# Reshaping an antibody's interface with a DUF6888 protein

The starting design is an antibody Fv modelled against a DUF6888 domain-containing protein from Cyanophyceae. All structures and binding effects here are computed, not measured in a laboratory.

Target: MRIANCELRIVLTREATEAQLKSLYRVGYQLTYTMLQPIHLICLDNRTLNIYILAGHNEELEFQILPNGEVF

Starting design: VH: QVELVQSGAEVKKPGESLKISCKGSGYSFTNYLMGWVRQAPGKGLEWMGIINPLFDDIRYSPSFQGQVTISADKSISTAYLQWSSLKASDTAMYYCARTKQRRMQIFPDYWGQGTLVTVSS VL: DIALTQPASVSGSPGQSITISCTGTSSDGREISSVSWYQQHPGKAPKLMIYEDSERPSGVSNRFSGSKSGNTASLTISGLQAEDEADYYCSSVDGSEVNIVFGGGTKLTVL

Modelled complex:
């Protein structure tokens, strides 16, 4: 099993793309305002450069945001 | 009780268009991804692509990019797979598959019953 | 890019244990990601048997177990029964983490 390298307190030289940050806002807005769900973790995976999001009252909602901004 | 119900079998001629459907029930449709899988007669499973119905983001397998269109209508909890011009080589069983994101990995956890598409002259 | 290789067929007798292998290769030499296993009876949709290498979904018999070491995943079926006769597919994700790859499938025959 591969576990993404999540670092919420970023000391890396790598940063999210502008497209990823726009999508992070879209996902955050949808989760917190529209769905009223908590966000537990946001991190950047150093291998893929995808943003990973863990959310939901029972940690049941997970998302990845690709460098081009697509959300899965 | 999670259920994915696909549209019925199709018999088509080359060059015709087709849109097949997959309706999800028993779960929150926009909380999961929806994938499509092809299985040619007597062959293995082939991943075609995935849609996030919450955001309408779509990722095709490289082999299927430009060959099909994946879409969804979240207001009726339905995903779609469509061809603008069918080929005989599109003859196969097509499954929709609810796909879960878990620890940065995706995998199908529930599958529709399949839609058989037969394309012949 | 990854490829998953399974034996074309395996067989066993009722009551025995059998193991189906799934060996991954990647273009960059990295270890394959987590593996899932699917059972498919003739004319039926696939069913998830194992995810995250070794986890069983609710409702799947504990006769099915999964493991992974390096680039080889294994599905082990103990106490083999006639109903276990089916095709079995392993799957994993490629380097993008959003594109699924299936193995070629293994036909299990119960003799």
């Amino acid at each position: 099993m591969r576990i993404a390298n999540c670092e919420l307190r970023i000391v890396l030289t790598r940063e999210a793309t502008e497209a990823q940050l726009k999508s992070l806002y879209r996902v955050g807005y949808q989760l917190t305002y529209t769905m009223l769900q908590p966000i537990h973790l946001i991190c950047l995976d150093n291998r893929t450069l995808n943003i990973y999001i863990l959310a939901g009252h029972n940690e049941e909602l997970e998302f990845q945001i690709l460098p081009n901004g697509e959300v899965f | 009780q999670v259920e994915l119900v696909q549209s019925g079998a199709e018999v088509k001629k080359p060059g015709e268009s087709l849109k097949i459907s997959c309706k999800g029930s028993g779960y929150s449709f926009t909380n999961y991804l929806m994938g499509w899988v092809r299985q040619a007669p007597g062959k293995g499973l082939e991943w075609m692509g995935i849609i996030n119905p919450l955001f309408d983001d779509i990722r095709y397998s490289p082999s299927f990019q430009g060959q099909v269109t994946i879409s969804a209508d979240k207001s009726i909890s339905t995903a779609y797979l469509q061809w603008s011009s069918l080929k005989a080589s599109d003859t196969a069983m097509y499954y929709c598959a609810r796909t879960k994101q878990r620890r940065m990995q995706i995998f199908p956890d529930y599958w529709g019953q399949g839609t058989l598409v037969t394309v012949s002259s | 890019d990854i490829a998953l290789t399974q034996p074309a067929s395996v067989s066993g007798s009722p009551g025995q244990s059998i193991t189906i292998s799934c060996t991954g290769t990647s273009s960059d030499g990295r270890e394959i990601s987590s593996v899932s296993w699917y059972q498919q009876h003739p004319g039926k949709a696939p069913k998830l048997m194992i995810y995250e290498d070794s986890e069983r979904p609710s409702g799947v018999s504990n006769r099915f177990s999964g493991s992974k070491s390096g680039n080889t995943a294994s599905l082990t079926i103990s106490g083999l029964q006639a109903e276990d006769e089916a095709d079995y597919y392993c799957s994993s994700v490629d380097g993008s983490e959003v594109n699924i790859v299936f193995g070629g499938g293994t036909k299990l025959t119960v003799l």

Residues are numbered sequentially along each chain. Heavy-chain CDR-H2 sits where a target helix meets the strands, while CDR-H3 hydrogen-bonds along the strand carrying target Glu62 and Gln64. Target Phe72 nestles among heavy-chain Leu33, Ile50, Asp57 and Arg59 and light-chain Val98. The light chain also reaches the target's Arg47 loop.

Each mutant is built on the running best, initially this design, and compared with it.

## CDR-H2 around target Val71

First comes the binder carrying heavy-chain p.Phe55Asn, which is predicted to underperform the running best by a wide margin. Phe55 rests against target Arg26, Val27, Gln30, Phe63 and Val71, bridging helix and strands. The mutant cannot be placed reliably, but a small, polar asparagine probably leaves this largely nonpolar hollow unfilled.

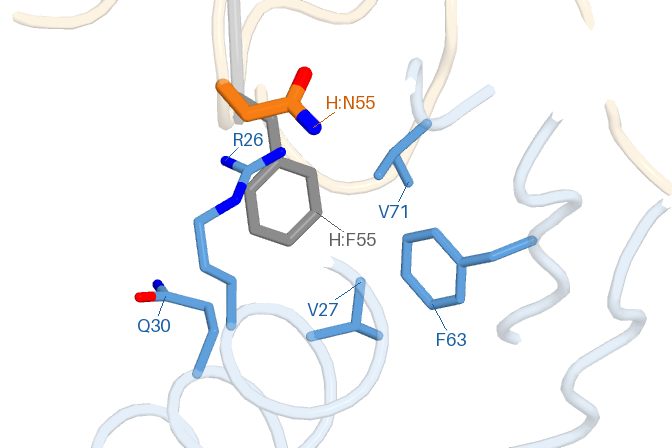
Heavy-chain p.Phe55Asn overlaid on the earlier pose, with the old side chain gray, the new one orange, and target Arg26, Val27, Gln30, Phe63 and Val71 blue. Throughout, dashed lines are the polar contacts of just the one model drawn; only those that persist from model to model count as bonds in the text.

Next is heavy-chain p.Asp57Trp: a predicted regression from the running best. Asp57 forms a salt bridge with target Arg26 and a hydrogen bond to the target Val71 backbone. Tryptophan lies along target Gly69 through Phe72 but makes neither bond, and heavy-chain Arg102 loses its salt bridge to target Glu62. Extra bulk seems a poor substitute for those polar links.

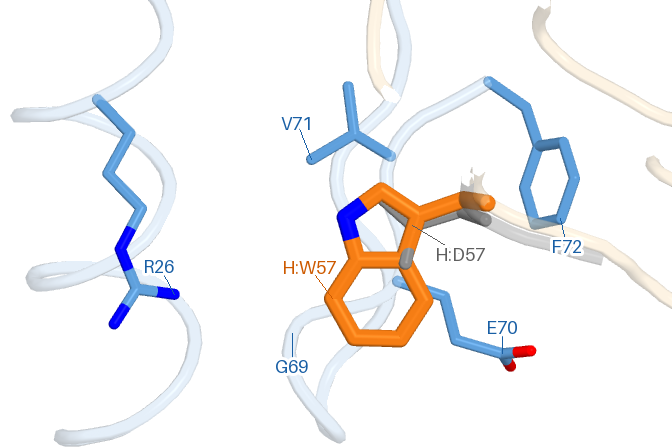
Heavy-chain p.Asp57Trp beside target Arg26 and Gly69 through Phe72.

When it comes to heavy-chain p.Arg59Leu with p.Arg103His, modelled binding gets far worse. Arg59 pairs with target Glu70 and leans on Phe72, whereas Arg103 bonds to target Glu62 through its backbone. No dependable pose emerges. Leucine's missing charge is a plausible cause, though this pair cannot separate the swaps.

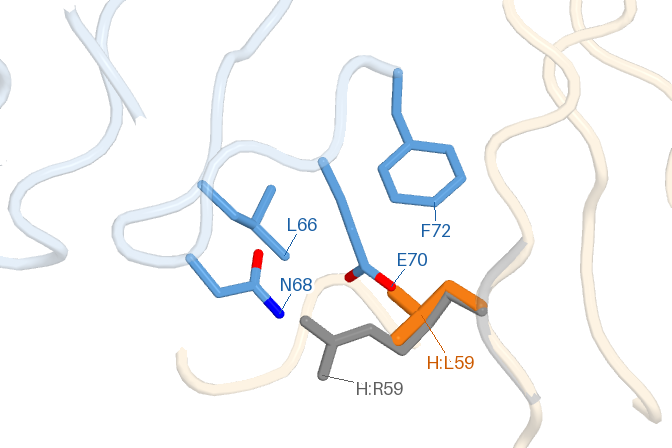
Heavy-chain p.Arg59Leu overlaid on the earlier pose, with target Leu66, Asn68, Glu70 and Phe72.

## CDR-H2 and CDR-H3 along the strands

Heavy-chain p.Asn52Ser plus p.Met104Arg versus the running best: stronger predicted binding, so both are carried forward. Serine gives up Asn52's hydrogen bond to the target Val71 backbone and only grazes the surface. Met104 packs against target Tyr52 and Gln64; arginine keeps the tyrosine contact and adds a salt bridge to target Asp45. That charge pairing could explain the gain, but neither swap is tested alone.

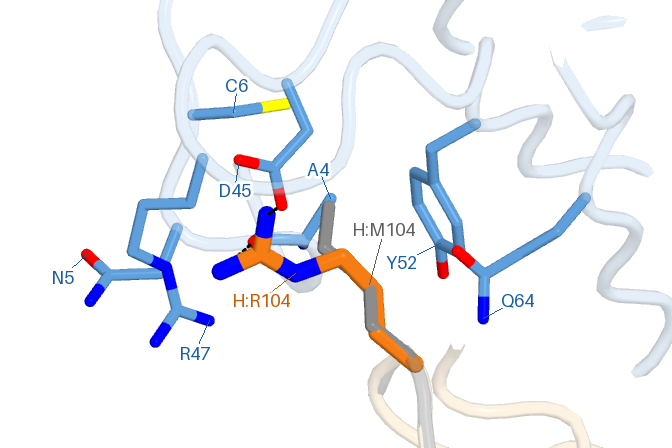
Heavy-chain p.Met104Arg among target residues including Asn5, Asp45, Tyr52 and Gln64.

The mutant with heavy-chain p.Asp56Gly and p.Lys100Ala is expected to bind more strongly, and it becomes the running best. Neither position holds a steady target contact before or after. Elsewhere, heavy-chain Gln101 and Arg104 gain hydrogen bonds with target Glu62, while heavy-chain Phe55 loses touch with target Arg26, and heavy-chain Arg59 with target Leu66. The effect may be indirect, through loop shape.

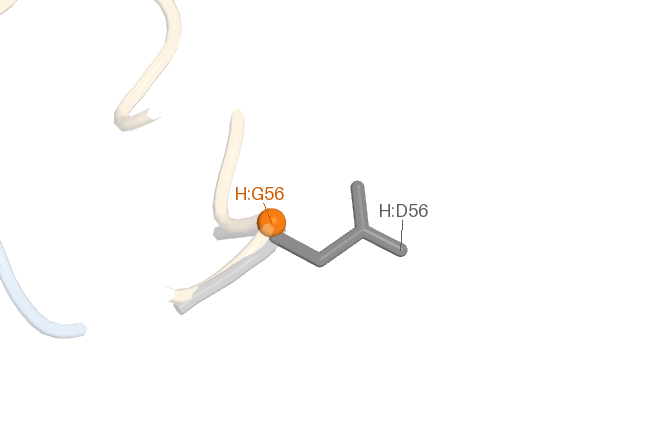
Heavy-chain p.Asp56Gly, with no target residue near enough to draw.

## Around target Phe63 and Phe72

If heavy-chain p.Phe55Tyr and light-chain p.Asn99Glu are introduced, binding is predicted to be severely compromised. Phe55 touches target Val27, Gln30, Phe63 and Val71, while Asn99 has no steady partner. The mutant yields no trustworthy pose. Tyrosine's hydroxyl may fit the hollow poorly, although the added light-chain charge could also matter.

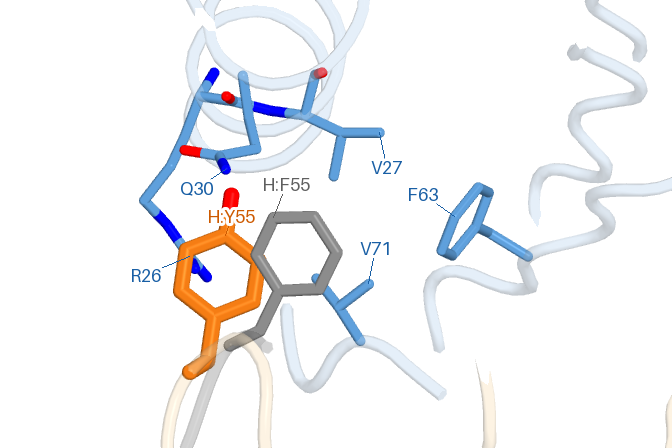
Heavy-chain p.Phe55Tyr overlaid on the earlier pose, with target Arg26, Val27, Gln30, Phe63 and Val71.

The binder carrying heavy-chain p.Ile50Phe and p.Gln101Ser falls far short of the running best in computed binding. Ile50 supports target Phe72, and Gln101 hydrogen-bonds to target Gln64 and the backbones of Glu62 and Phe72. The new contacts are uncertain, but phenylalanine may crowd the target's ring, and serine is probably too short to span glutamine's partners.

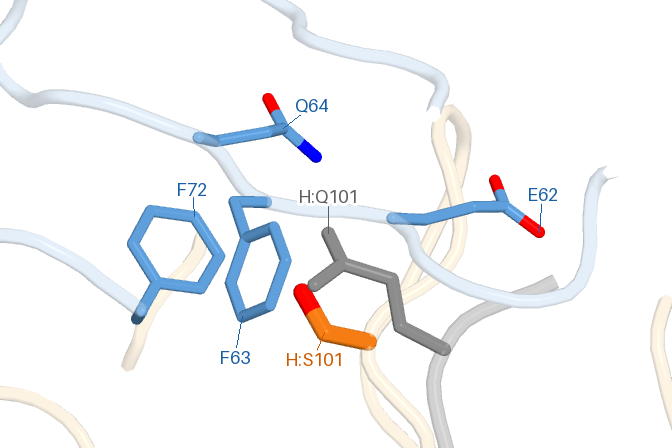
Heavy-chain p.Gln101Ser with target Glu62, Phe63, Gln64 and Phe72.

Next is heavy-chain p.Ile50Gln with light-chain p.Gly95His: a large predicted regression. Gln50 still meets target Phe72, and His95, like the glycine, only brushes target Thr48. Heavy-chain Gln101, however, loses its hydrogen bonds to target Glu62 and Gln64. A polar amide may suit the aromatic ring less well than isoleucine does, though histidine could share the blame.

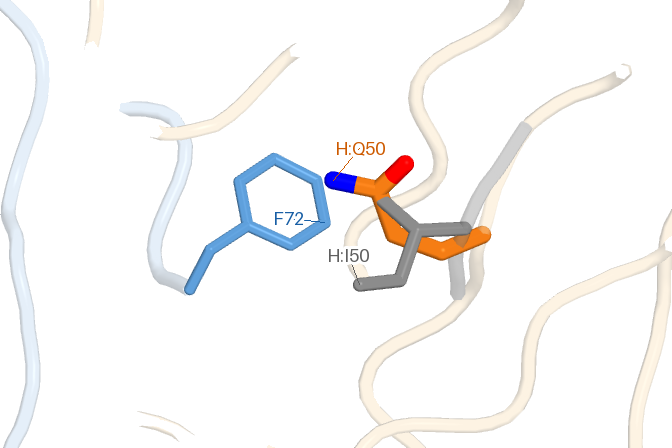
Heavy-chain p.Ile50Gln beside target Phe72.

With heavy-chain p.Ser52Tyr and p.Phe55Trp, modelled binding gets much worse. Ser52 skims target Val71 and Phe72, next to the hollow that Phe55 occupies. Enlarging both side chains may overcrowd this patch, but there is no reliable pose to confirm it.

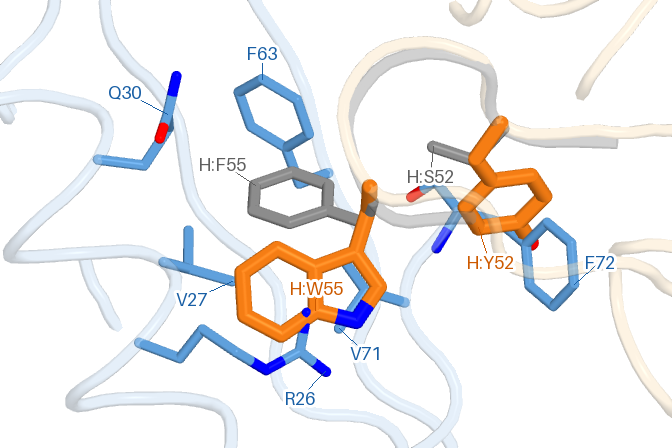
Heavy-chain p.Ser52Tyr and p.Phe55Trp overlaid on the earlier pose, with target residues including Val27, Phe63, Val71 and Phe72.

Heavy-chain p.Phe55Arg plus light-chain p.Ser33Met versus the running best: far weaker predicted binding. Ser33 makes only glancing contact with target Arg47, whereas Phe55's neighbours include target Val27, Phe63 and Val71, probably poor company for a charge. The mutant has no convincing placement, as with the other replacements of this phenylalanine.

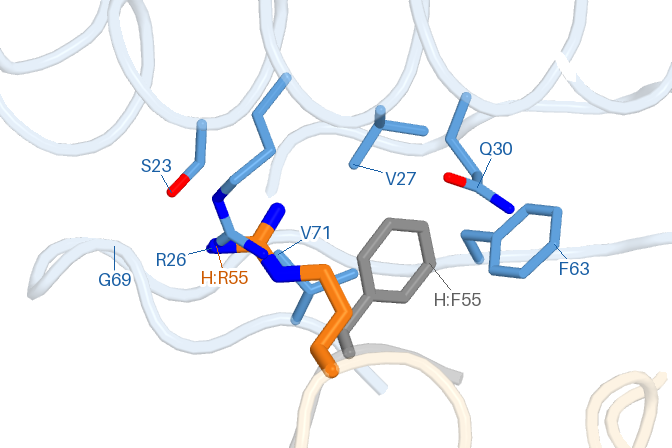
Heavy-chain p.Phe55Arg overlaid on the earlier pose, with target residues including Arg26, Val27, Phe63 and Val71.

## Beside target Glu70

The mutant with heavy-chain p.Ile58Leu and p.Arg102Trp is expected to bind more weakly than the running best. Before and after, position 58 grazes target Glu70 and Phe72, and position 102 grazes target Glu62. Heavy-chain Asp57 stops packing against target Phe72, but heavy-chain Leu54 gains target Met35, so the contacts offer no clear explanation.

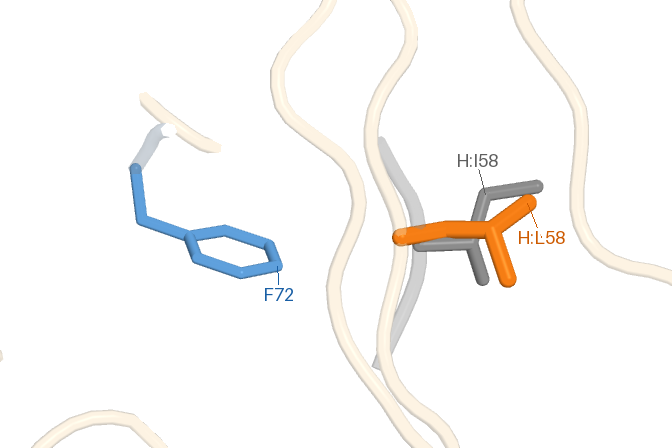
Heavy-chain p.Ile58Leu near target Phe72.

If heavy-chain p.Asp57Glu and light-chain p.Gly95Asn are made, predicted binding suffers. Glutamate keeps the salt bridge to target Arg26, but loses the bond to the target Val71 backbone and brings its charge near target Glu70. Light-chain position 95 still scarcely reaches target Thr48. The longer acid may be misplaced, although the pair leaves that unproven.

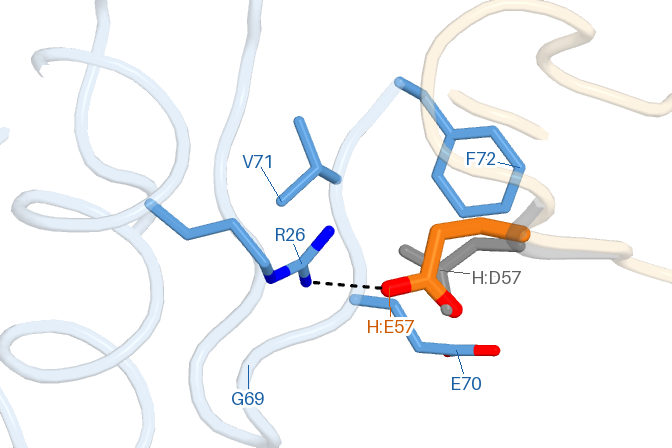
Heavy-chain p.Asp57Glu with target Arg26 and Gly69 through Phe72.

## CDR-L3 and CDR-H3

The binder carrying light-chain p.Glu97Gly is predicted to outperform the running best, and the swap is kept. Glu97 forms a salt bridge with target Arg47 and rests on Thr48. Glycine trades these for a backbone hydrogen bond to target Gln64, while heavy-chain Arg104 loses one to that residue. Removing the side chain may let the loop settle closer to the strand, outweighing the lost salt bridge.

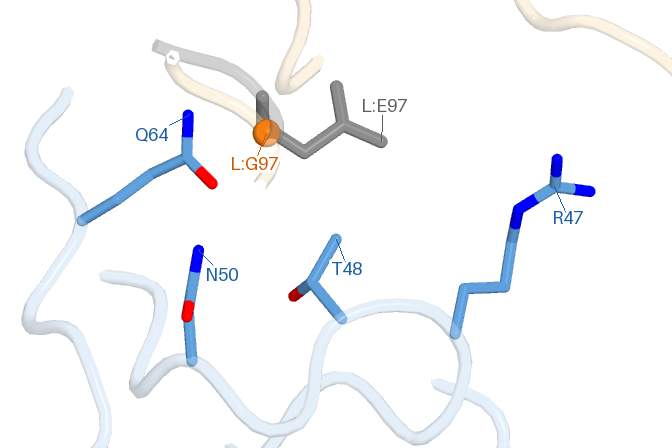
Light-chain p.Glu97Gly with target Arg47, Thr48, Asn50 and Gln64.

Next is heavy-chain p.Arg102Tyr with light-chain p.Gly95Thr: essentially no predicted change, so neither is kept. Old and new residues alike only brush the target, position 102 at Glu62 and position 95 at Arg47 and Thr48. Both positions appear peripheral.

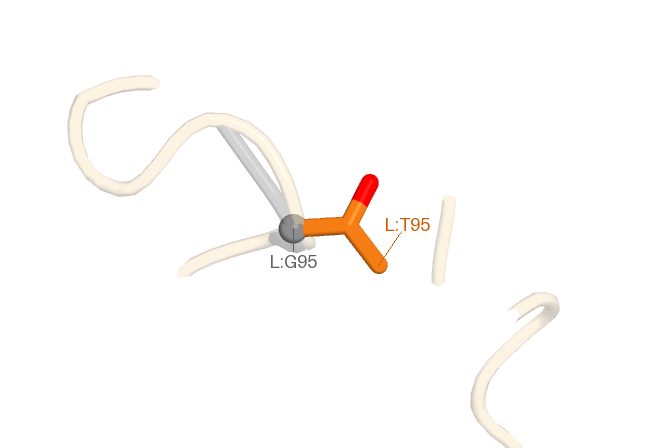
Light-chain p.Gly95Thr, with no target residue near enough to draw.

As for heavy-chain p.Arg103His alone, modelled binding stays about where it was, and the running best stands. Histidine preserves the hydrogen bond to target Glu62, which comes from the binder's backbone. This points to p.Arg59Leu as the likelier cause of the earlier pair's decline, though the surrounding design has since changed.

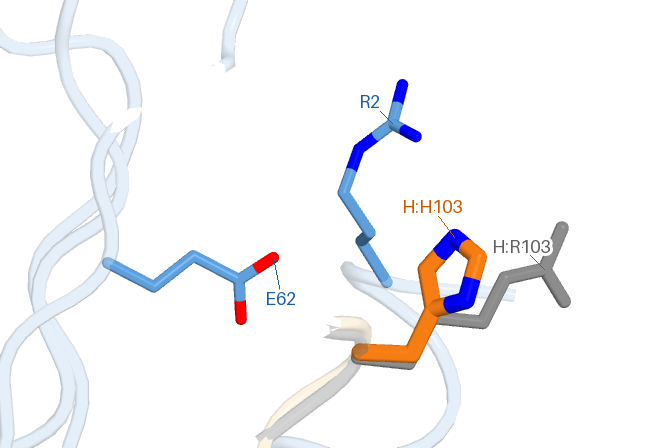
Heavy-chain p.Arg103His with target Arg2 and Glu62.

## The whole interface

The overall best carries heavy-chain p.Asn52Ser, p.Asp56Gly, p.Lys100Ala and p.Met104Arg, plus light-chain p.Glu97Gly. It is predicted to bind far better than the start, with a confidently modelled interface.

Final design: VH: QVELVQSGAEVKKPGESLKISCKGSGYSFTNYLMGWVRQAPGKGLEWMGIISPLFGDIRYSPSFQGQVTISADKSISTAYLQWSSLKASDTAMYYCARTAQRRRQIFPDYWGQGTLVTVSS VL: DIALTQPASVSGSPGQSITISCTGTSSDGREISSVSWYQQHPGKAPKLMIYEDSERPSGVSNRFSGSKSGNTASLTISGLQAEDEADYYCSSVDGSGVNIVFGGGTKLTVL

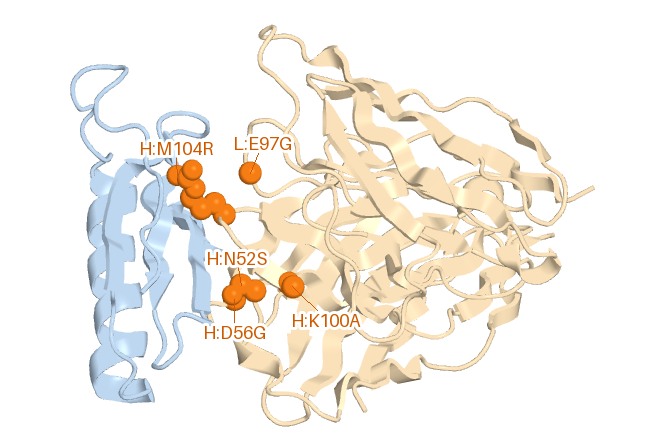
The final complex, with the target pale blue, the binder pale orange and side chains that differ from the start as orange spheres.

Against this target, the predictions favor a nonpolar core: heavy-chain Phe55 between helix and strands, with heavy-chain Leu33 and Ile50 and light-chain Val98 around target Phe72. They favor matched charges around that core, with heavy-chain Asp57, Arg59 and Arg104 facing target Arg26, Glu70 and Asp45, respectively. Heavy-chain Gln101 supplies a polar side chain long enough to reach the target's backbone.

Small residues are favored at light-chain 97 and, on the evidence of paired swaps, at heavy-chain 52, 56 and 100, while heavy-chain 103 accepts arginine or histidine. The predictions argue against replacing heavy-chain Phe55 or enlarging Asp57. Less directly, they also discourage removing the charge at heavy-chain 59, shortening heavy-chain Gln101, or putting a bulky or polar side chain at heavy-chain 50.